# A minibinder and its interface with a bacterial DUF3052 protein

The starting design is a 77-residue minibinder whose strands and loops rest against the target, a bacterial DUF3052 domain-containing protein. All structures and binding effects described here come from computation rather than experiment.

Target: MTDLIKKLNYKAQQAIGIFESPDEFAPHIRDFEKLGTVYTQINSADNFDFVLVFVKTEQAITELSLELAPKLTDDAPFWFVYPKKSSKKYKAEIHRDHGWASLGKLGFEGVRMVAVDDDWSALRFRKADKIKTLKRDPSWRLT

Starting design: MKKVRVRFNGVELEAEIDDLGESTSIIVSDDFYLEVPKDGKRYYANRLDSREVPPVEQDGKRYVFRLNGKEYTIELL

Modelled complex:
């Protein structure tokens, strides 16, 4: 299991969704394929135990969160991967602190952010009721 | 991943730096990090499976904040 897969809190989930990934992510997809079944189309399975979805716009966040949320198994890792502000390859339109209201309407809070590579960062979401102690000031909560 | 020496609540240890683009994460352990914003506005702290948004006092390379009533200090050495 690679260091990246460990950073993403992978715990031997078998139904792995990896959606909208850039072509250069293909070696990482092959690493995941050694560990479980990887789906790259949302309609290829009814449920996913682990999700990595690449987004470049707030509209994509809204559309993909709405489509994916009902397909997650209980407390499945749910990662939104978006371009870093420092990326020279991709335009940075998404901000870590705002633009995530659609996830809040679906009951999610952001819980962890990690670097994927020089171009991409990942933000993990969990249902608020799965977070043991949510001490966030109400003005900073999505839910 | 870049490594850095820190003093965490008086204890020197090796931490990791993760560049997230708009912020930098100081990773003290698998279960504890401080996400330092480049614009100085919103800090995040994670202890276990929660990402909290504490007020943080920053003085140069020294960060002081509270989580659940306990004070934490991180100093980049």
């Amino acid at each position: 299991m690679t260091d990246l897969i460990k950073k993403l809190n992978y715990k031997a989930q078998q139904a792995i969704g990896i959606f909208e990934s850039p072509d250069e992510f293909a070696p990482h997809i092959r690493d995941f394929e050694k560990l479980g079944t990887v789906y790259t189309q949302i309609n290829s399975a009814d449920n996913f135990d682990f999700v990595l979805v690449f987004v470049k716009t707030e509209q994509a966040i809204t559309e993909l969160s709405l489509e994916l949320a009902p397909k997650l198994t209980d407390d499945a890792p749910f990662w939104f991967v978006y371009p870093k502000k420092s990326s020279k390859k991709y335009k940075a339109e998404i901000h870590r602190d705002h633009g995530w209201a659609s996830l809040g309407k679906l009951g999610f809070e952001g819980v962890r952010m990690v670097a994927v590579d020089d171009d991409w960062s990942a933000l993990r979401f969990r249902k608020a009721d799965k977070i043991k102690t949510l001490k966030r000031d109400p003005s900073w909560r999505l839910t | 991943m870049k490594k850095v020496r820190v003093r965490f609540n008086g204890v020197e240890l090796e931490a990791e730096i993760d560049d997230l683009g708009e912020s930098t994460s100081i990773i003290v352990s698998d279960d504890f990090y401080l996400e330092v914003p480049k614009d100085g506005k919103r800090y995040y702290a994670n202890r276990l499976d929660s990402r909290e948004v504490p007020p943080v006092e920053q003085d140069g390379k020294r960060y002081v904040f509270r989580l659940n009533g306990k004070e934490y200090t991180i100093e980049l050495l």

Binder Leu20 lies against the target strand carrying Met113, Val114 and Ala115. The binder's Asp18, Glu35 and Asp49 form salt bridges with the target's Lys7, Arg96 and Arg126, respectively, while binder Arg42 and Tyr44 meet target Asp97.

Each design adds binder mutations to the best design so far and is compared with it. Mutations carry forward only when the prediction improves.

## Around the target's Val111 and Arg112

Q: What happens when Tyr33 to Arg is combined with Asn46 to Met?

A: The pair is predicted to destabilize the complex greatly and is dropped. Tyr33 originally leans on target Arg112 and hydrogen-bonds to the target backbone at Met113, while Asn46 does so at Val111. The mutant has no reliable placement, but losing these bonds and bringing a positive charge near target Arg112 are plausible costs.

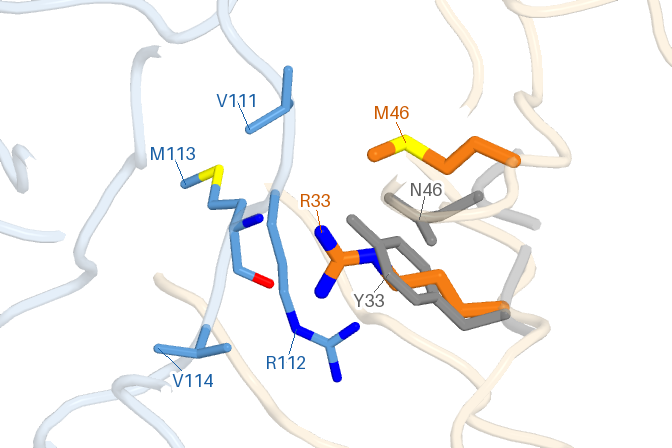
Tyr33 to Arg and Asn46 to Met are overlaid on the earlier pose, with old side chains gray, new ones orange and target Val111 through Val114 blue. Dashes in these pictures mark polar contacts in a single prediction; the text follows the consensus of the predictions, so the two can differ.

Q: How do Tyr33 to Arg and Asn46 to Met fare together with Arg51 to Tyr?

A: The modelled interaction gets stronger, and all three carry forward. Only Tyr51 distinguishes this design from the previous one, so it accounts for the reversal. Arg51 sits near the like charge of target Arg96. Tyrosine removes that likely repulsion, rests against target Val111 and Ile131, hydrogen-bonds to target Arg126, and pairs backbone to backbone with target Thr133 and Lys135. Arg33 and Met46 both touch target Arg112. Elsewhere, binder Glu35 gains a hydrogen bond to the target's Met113 backbone, while binder Asp30 and Arg42 lose backbone hydrogen bonds.

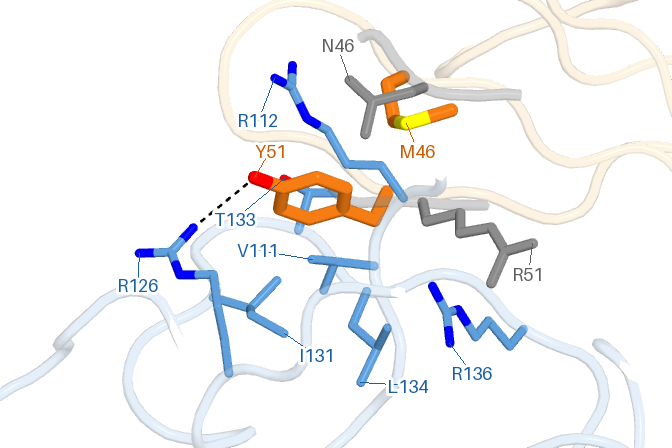
Arg51 to Tyr and Asn46 to Met appear with target Val111, Arg112, Arg126 and Ile131.

Q: What follows from Tyr51 to Phe with Asn68 to His?

A: This is a predicted loss, so neither is kept. Phe51 still touches target Val111 but loses the links to target Arg126, Ile131 and Lys135. Position 68 trades a hydrogen bond to target Lys135 for contact with target Thr133, and binder Asp49 gains a salt bridge to target Lys132. Tyrosine's hydroxyl probably matters, though the paired mutation prevents a clean test.

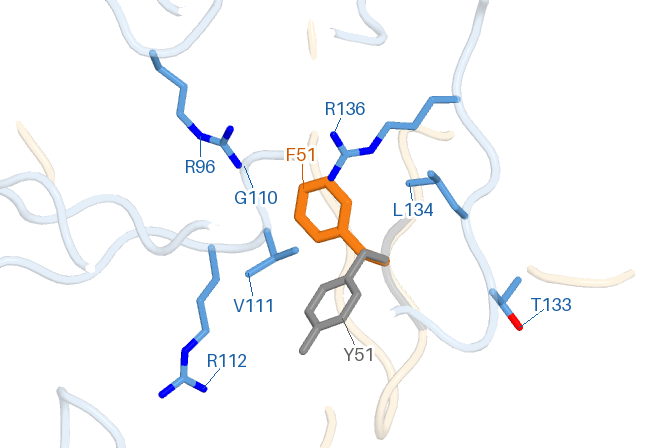
Tyr51 to Phe is shown near target Val111, Thr133 and Arg136.

## The binder's second strand and the loops

Q: What is the effect of Asp18 to Leu, Arg42 to Met and Glu52 to Tyr?

A: They are expected to reduce affinity sharply and are discarded. No dependable bound structure emerges. Leucine cannot reproduce Asp18's salt bridge to target Lys7 or its hydrogen bond to the target's Ala115 backbone. Disturbing Arg42, against target Asp97 and Trp140, or Glu52, against target Lys135, could also contribute.

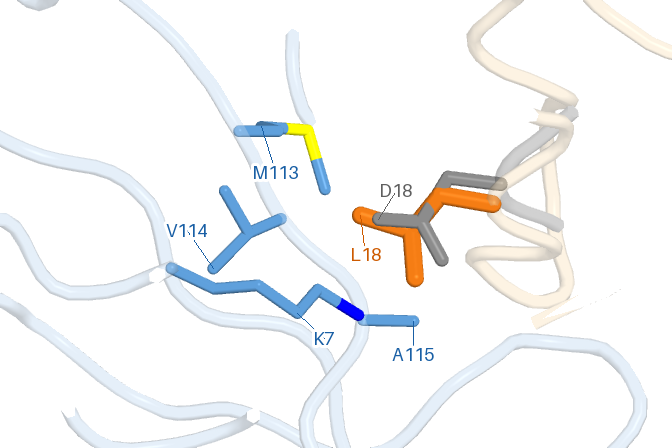
Asp18 to Leu is overlaid on the earlier pose beside target Lys7 and Ala115.

Q: How does the binder respond to Leu13 to Val and Ile17 to Leu?

A: The pair is predicted to stabilize the complex and joins the best design so far. Both positions lie in the second strand and make no lasting contact with the target, before or after. The contacts do not explain the gain, which might reflect packing within the binder.

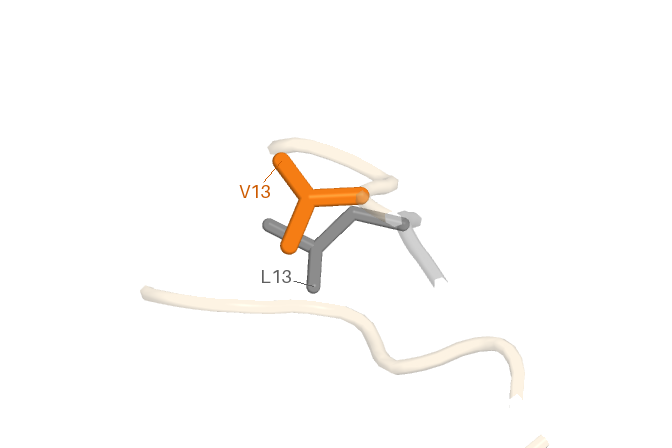
Leu13 to Val is shown with no target residue close enough to draw.

Q: What about Asp19 to Phe with Asn68 to Met?

A: A large predicted loss rules them out. Asp19 hydrogen-bonds to target Lys84 through its backbone, and loop residue Asn68 bonds to target Lys135. The mutant's position is uncertain, but hydrophobic side chains may be poor neighbors for these lysines.

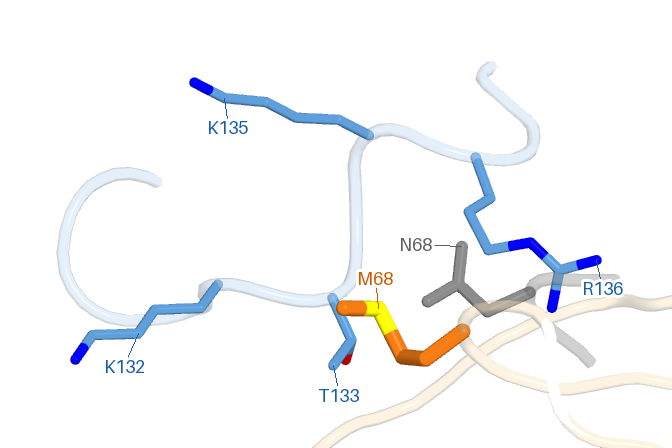
Asn68 to Met appears beside target Lys132, Thr133, Lys135 and Arg136.

## The loop facing the target's Met113 to Ala115

Q: What do Met1 to Phe and Leu20 to Phe do?

A: The modelled interaction gets much weaker, and both are dropped. Beforehand, Met1 touches target Lys7, and Leu20 fits against the target strand with its backbone bonded to target Ser121. Afterward, no convincing arrangement is found. A rigid ring may fit badly in leucine's place, although either mutation could be responsible.

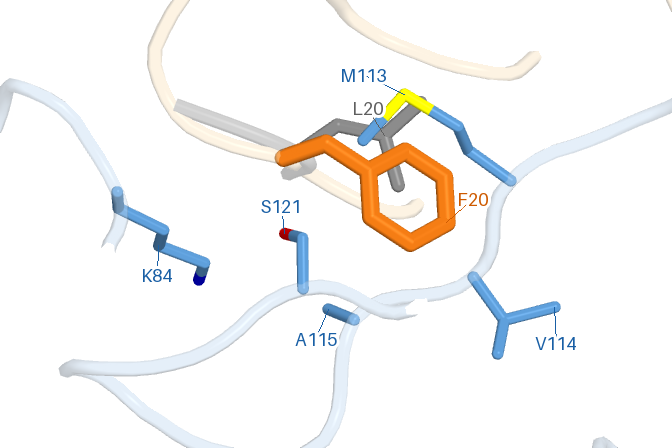
Leu20 to Phe is overlaid on the earlier pose by target Met113, Val114 and Ala115.

Q: How does Leu20 to Tyr fare with Tyr51 to Gln?

A: This design is predicted to be very harmful and is set aside. It cannot be placed with confidence. Tyrosine adds bulk against the target strand, while glutamine removes the ring lying on target Val111 and Ile131, so both packing sites may suffer.

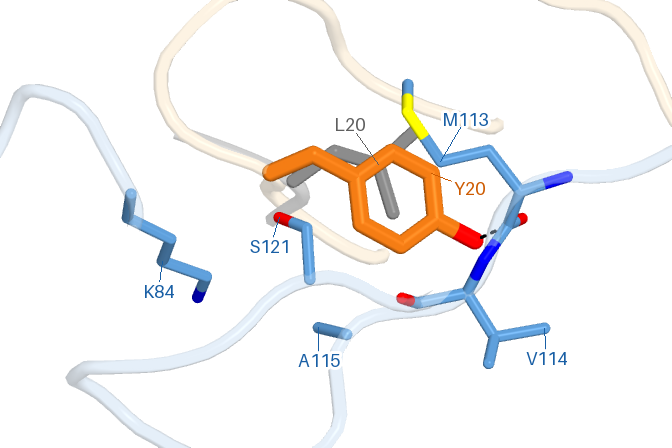
Leu20 to Tyr is shown with target Met113, Val114, Ala115 and Ser121.

Q: What comes of Leu20 to Asn and Leu67 to Met?

A: Affinity is expected to fall steeply, so both leucines stay. Asn20 keeps the backbone bond to target Ser121 and still touches target Met113 and Ala115, but loses target Val114. Binder Glu22 also parts from target Lys85. Position 67 has no steady contact either way, which suggests that the main cost is a polar amide replacing leucine's hydrophobic surface at position 20.

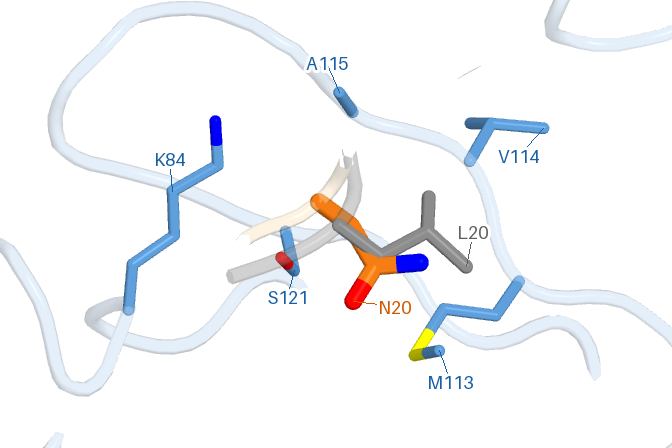
Leu20 to Asn appears against target Met113, Val114 and Ala115.

Q: And if Leu20 to Asn is paired with Arg42 to Tyr?

A: The predicted loss is again large, and the design is discarded. This time the binding arrangement is unresolved. Altering Arg42's contact with target Asp97 and Trp140 may compound poorer packing at position 20.

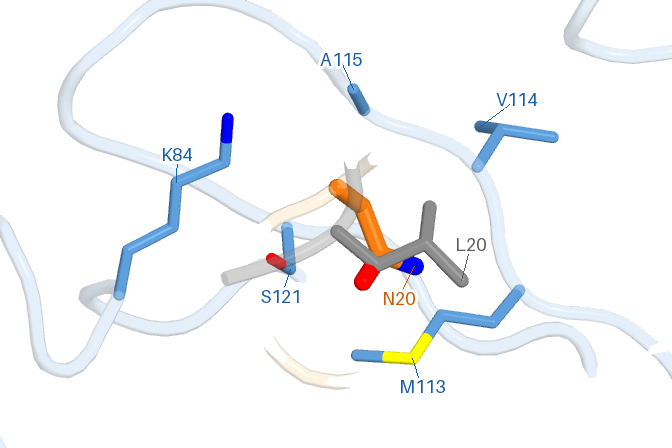
Leu20 to Asn is drawn with target Lys84, Met113 through Ala115, and Ser121.

## Charged contacts and the interface rim

Q: What results from Asp18 to Ser and Asp49 to Ala?

A: They are predicted to destabilize the complex severely and are not kept. The aspartates pair with target Lys7 and Arg126, and neither replacement carries a charge. Losing those salt bridges is the likely cause, though the mutant gives no trustworthy structure to inspect.

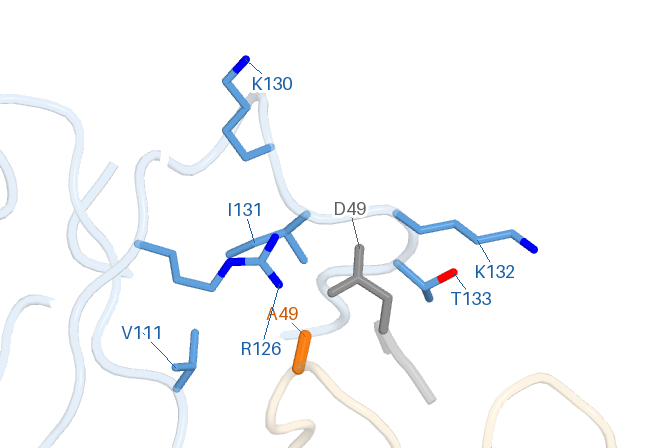
Asp49 to Ala is overlaid on the earlier pose near target Arg126, Lys130 and Ile131.

Q: How do Met1 to Gln and Arg42 to Pro affect the complex?

A: The modelled interaction gets far weaker, so neither carries forward. Gln1 only grazes target Lys7 and Ala115, and Pro42 gives up arginine's contacts with target Asp97 and Trp140. Binder Glu35 and Tyr51 lose their hydrogen bonds to target Met113 and Arg126, while binder Asp30, Leu48 and Tyr51 pick up other contacts. Proline's constrained backbone may reshape its loop and shift the interface.

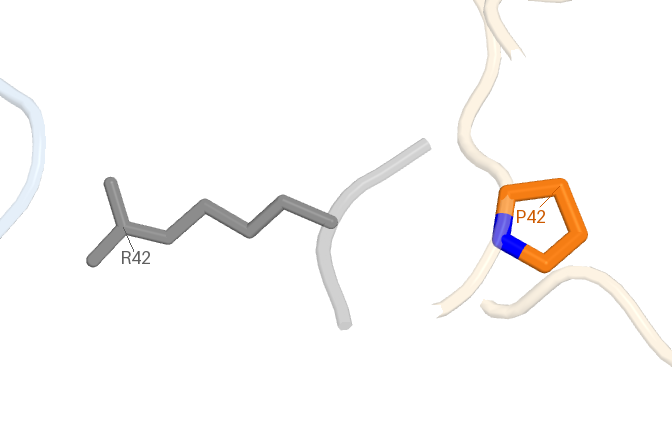
Arg42 to Pro is shown with the old binder overlaid on the new pose and no target residue within drawing range.

Q: What happens with Lys38 to Tyr and Leu48 to Arg?

A: The pair is expected to enhance affinity, and both are kept. Neither loop position holds a steady contact with the target before or after mutation, so direct contacts leave this result unexplained.

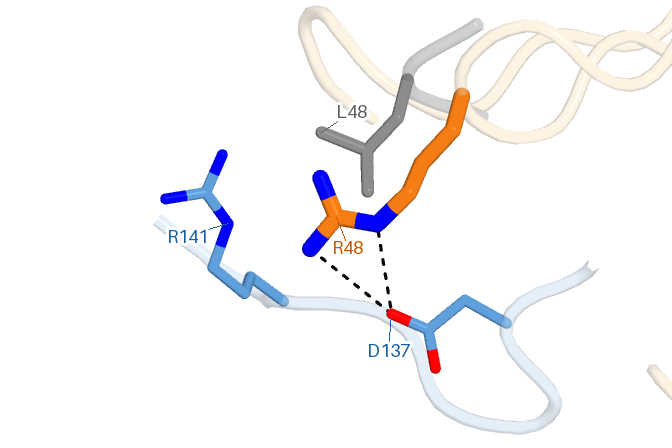
Leu48 to Arg appears with target Asp137 and Arg141.

Q: Where do Asp31 to Asn and Ser50 to Ala lead?

A: They are predicted to be harmful and are dropped. Position 31 stays out of steady contact, while Ala50 gains a contact with target Thr133 that serine lacks at this stage. The contacts do not explain the loss, and an added one evidently guarantees no improvement.

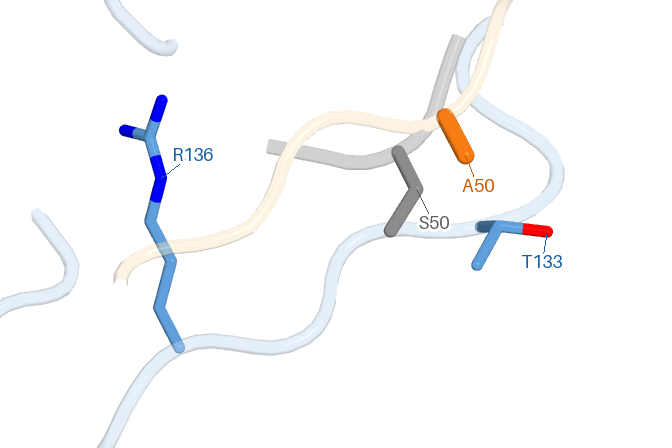
Ser50 to Ala is shown beside target Thr133 and Arg136.

Q: What is the outcome of Arg42 to Glu with Tyr72 to Ala?

A: It is a large predicted loss, leaving the best design so far unchanged. Arg42 now touches target Asp97 and hydrogen-bonds to its backbone, whereas glutamate could repel it. Tyr72 has no lasting target contact, but removing its ring might loosen the binder's fold. With no reliable placement, both remain conjectures.

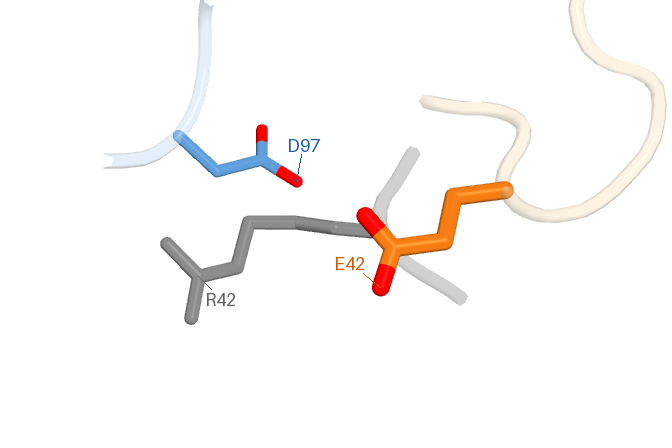
Arg42 to Glu is overlaid on the earlier pose next to target Asp97.

Q: How does Leu20 to Phe behave alongside Glu35 to Lys?

A: The pair is expected to reduce affinity greatly and is not adopted. The model settles on no clear arrangement. Lysine would replace Glu35's salt bridge to target Arg96 with like charges, and phenylalanine may again crowd the target strand.

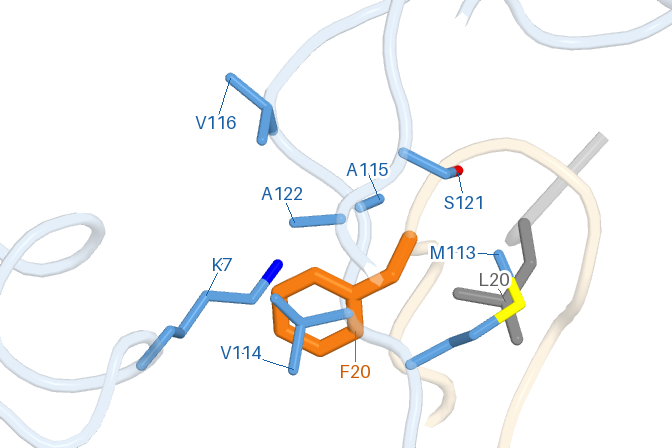
Leu20 to Phe is overlaid on the earlier pose near target Met113 through Val116 and Ser121.

## The whole interface

The best design overall carries Leu13 to Val, Ile17 to Leu, Tyr33 to Arg, Lys38 to Tyr, Asn46 to Met, Leu48 to Arg and Arg51 to Tyr. It shows a large predicted gain over the start, with a confidently modelled interface.

Its sequence: MKKVRVRFNGVEVEAELDDLGESTSIIVSDDFRLEVPYDGKRYYAMRRDSYEVPPVEQDGKRYVFRLNGKEYTIELL

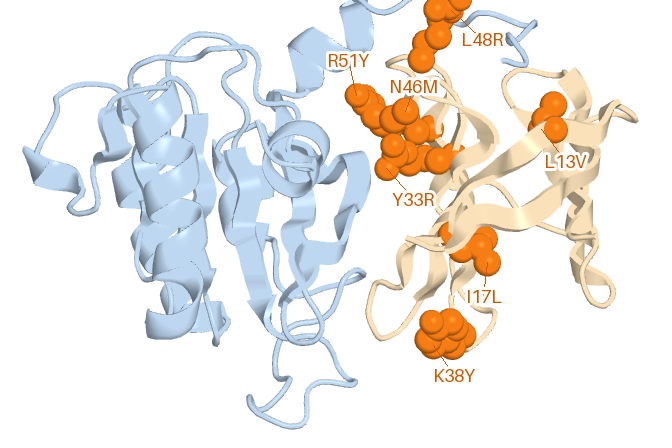
The final complex shows the target in pale blue, the binder in pale orange and the mutated side chains as orange spheres.

The predictions favor tyrosine at binder position 51, where it meets target Val111 and Ile131 and hydrogen-bonds to target Arg126. This is the best-isolated improvement, since the other lessons rest on combined mutations. They also favor leucine at position 20, against target Met113 through Ala115. Every design with an aromatic or polar replacement there fares far worse.

Around these packing sites, the predictions favor acidic binder residues at 18, 35 and 49, facing target Lys7, Arg96 and Arg126, and arginine at 42 beside target Asp97. Mutations outside the direct contacts can help, for reasons that remain unclear. The changes to avoid are neutralizing or reversing those binder charges, swapping Leu20 for a ring or an amide, and stripping Tyr51 of its ring or hydroxyl.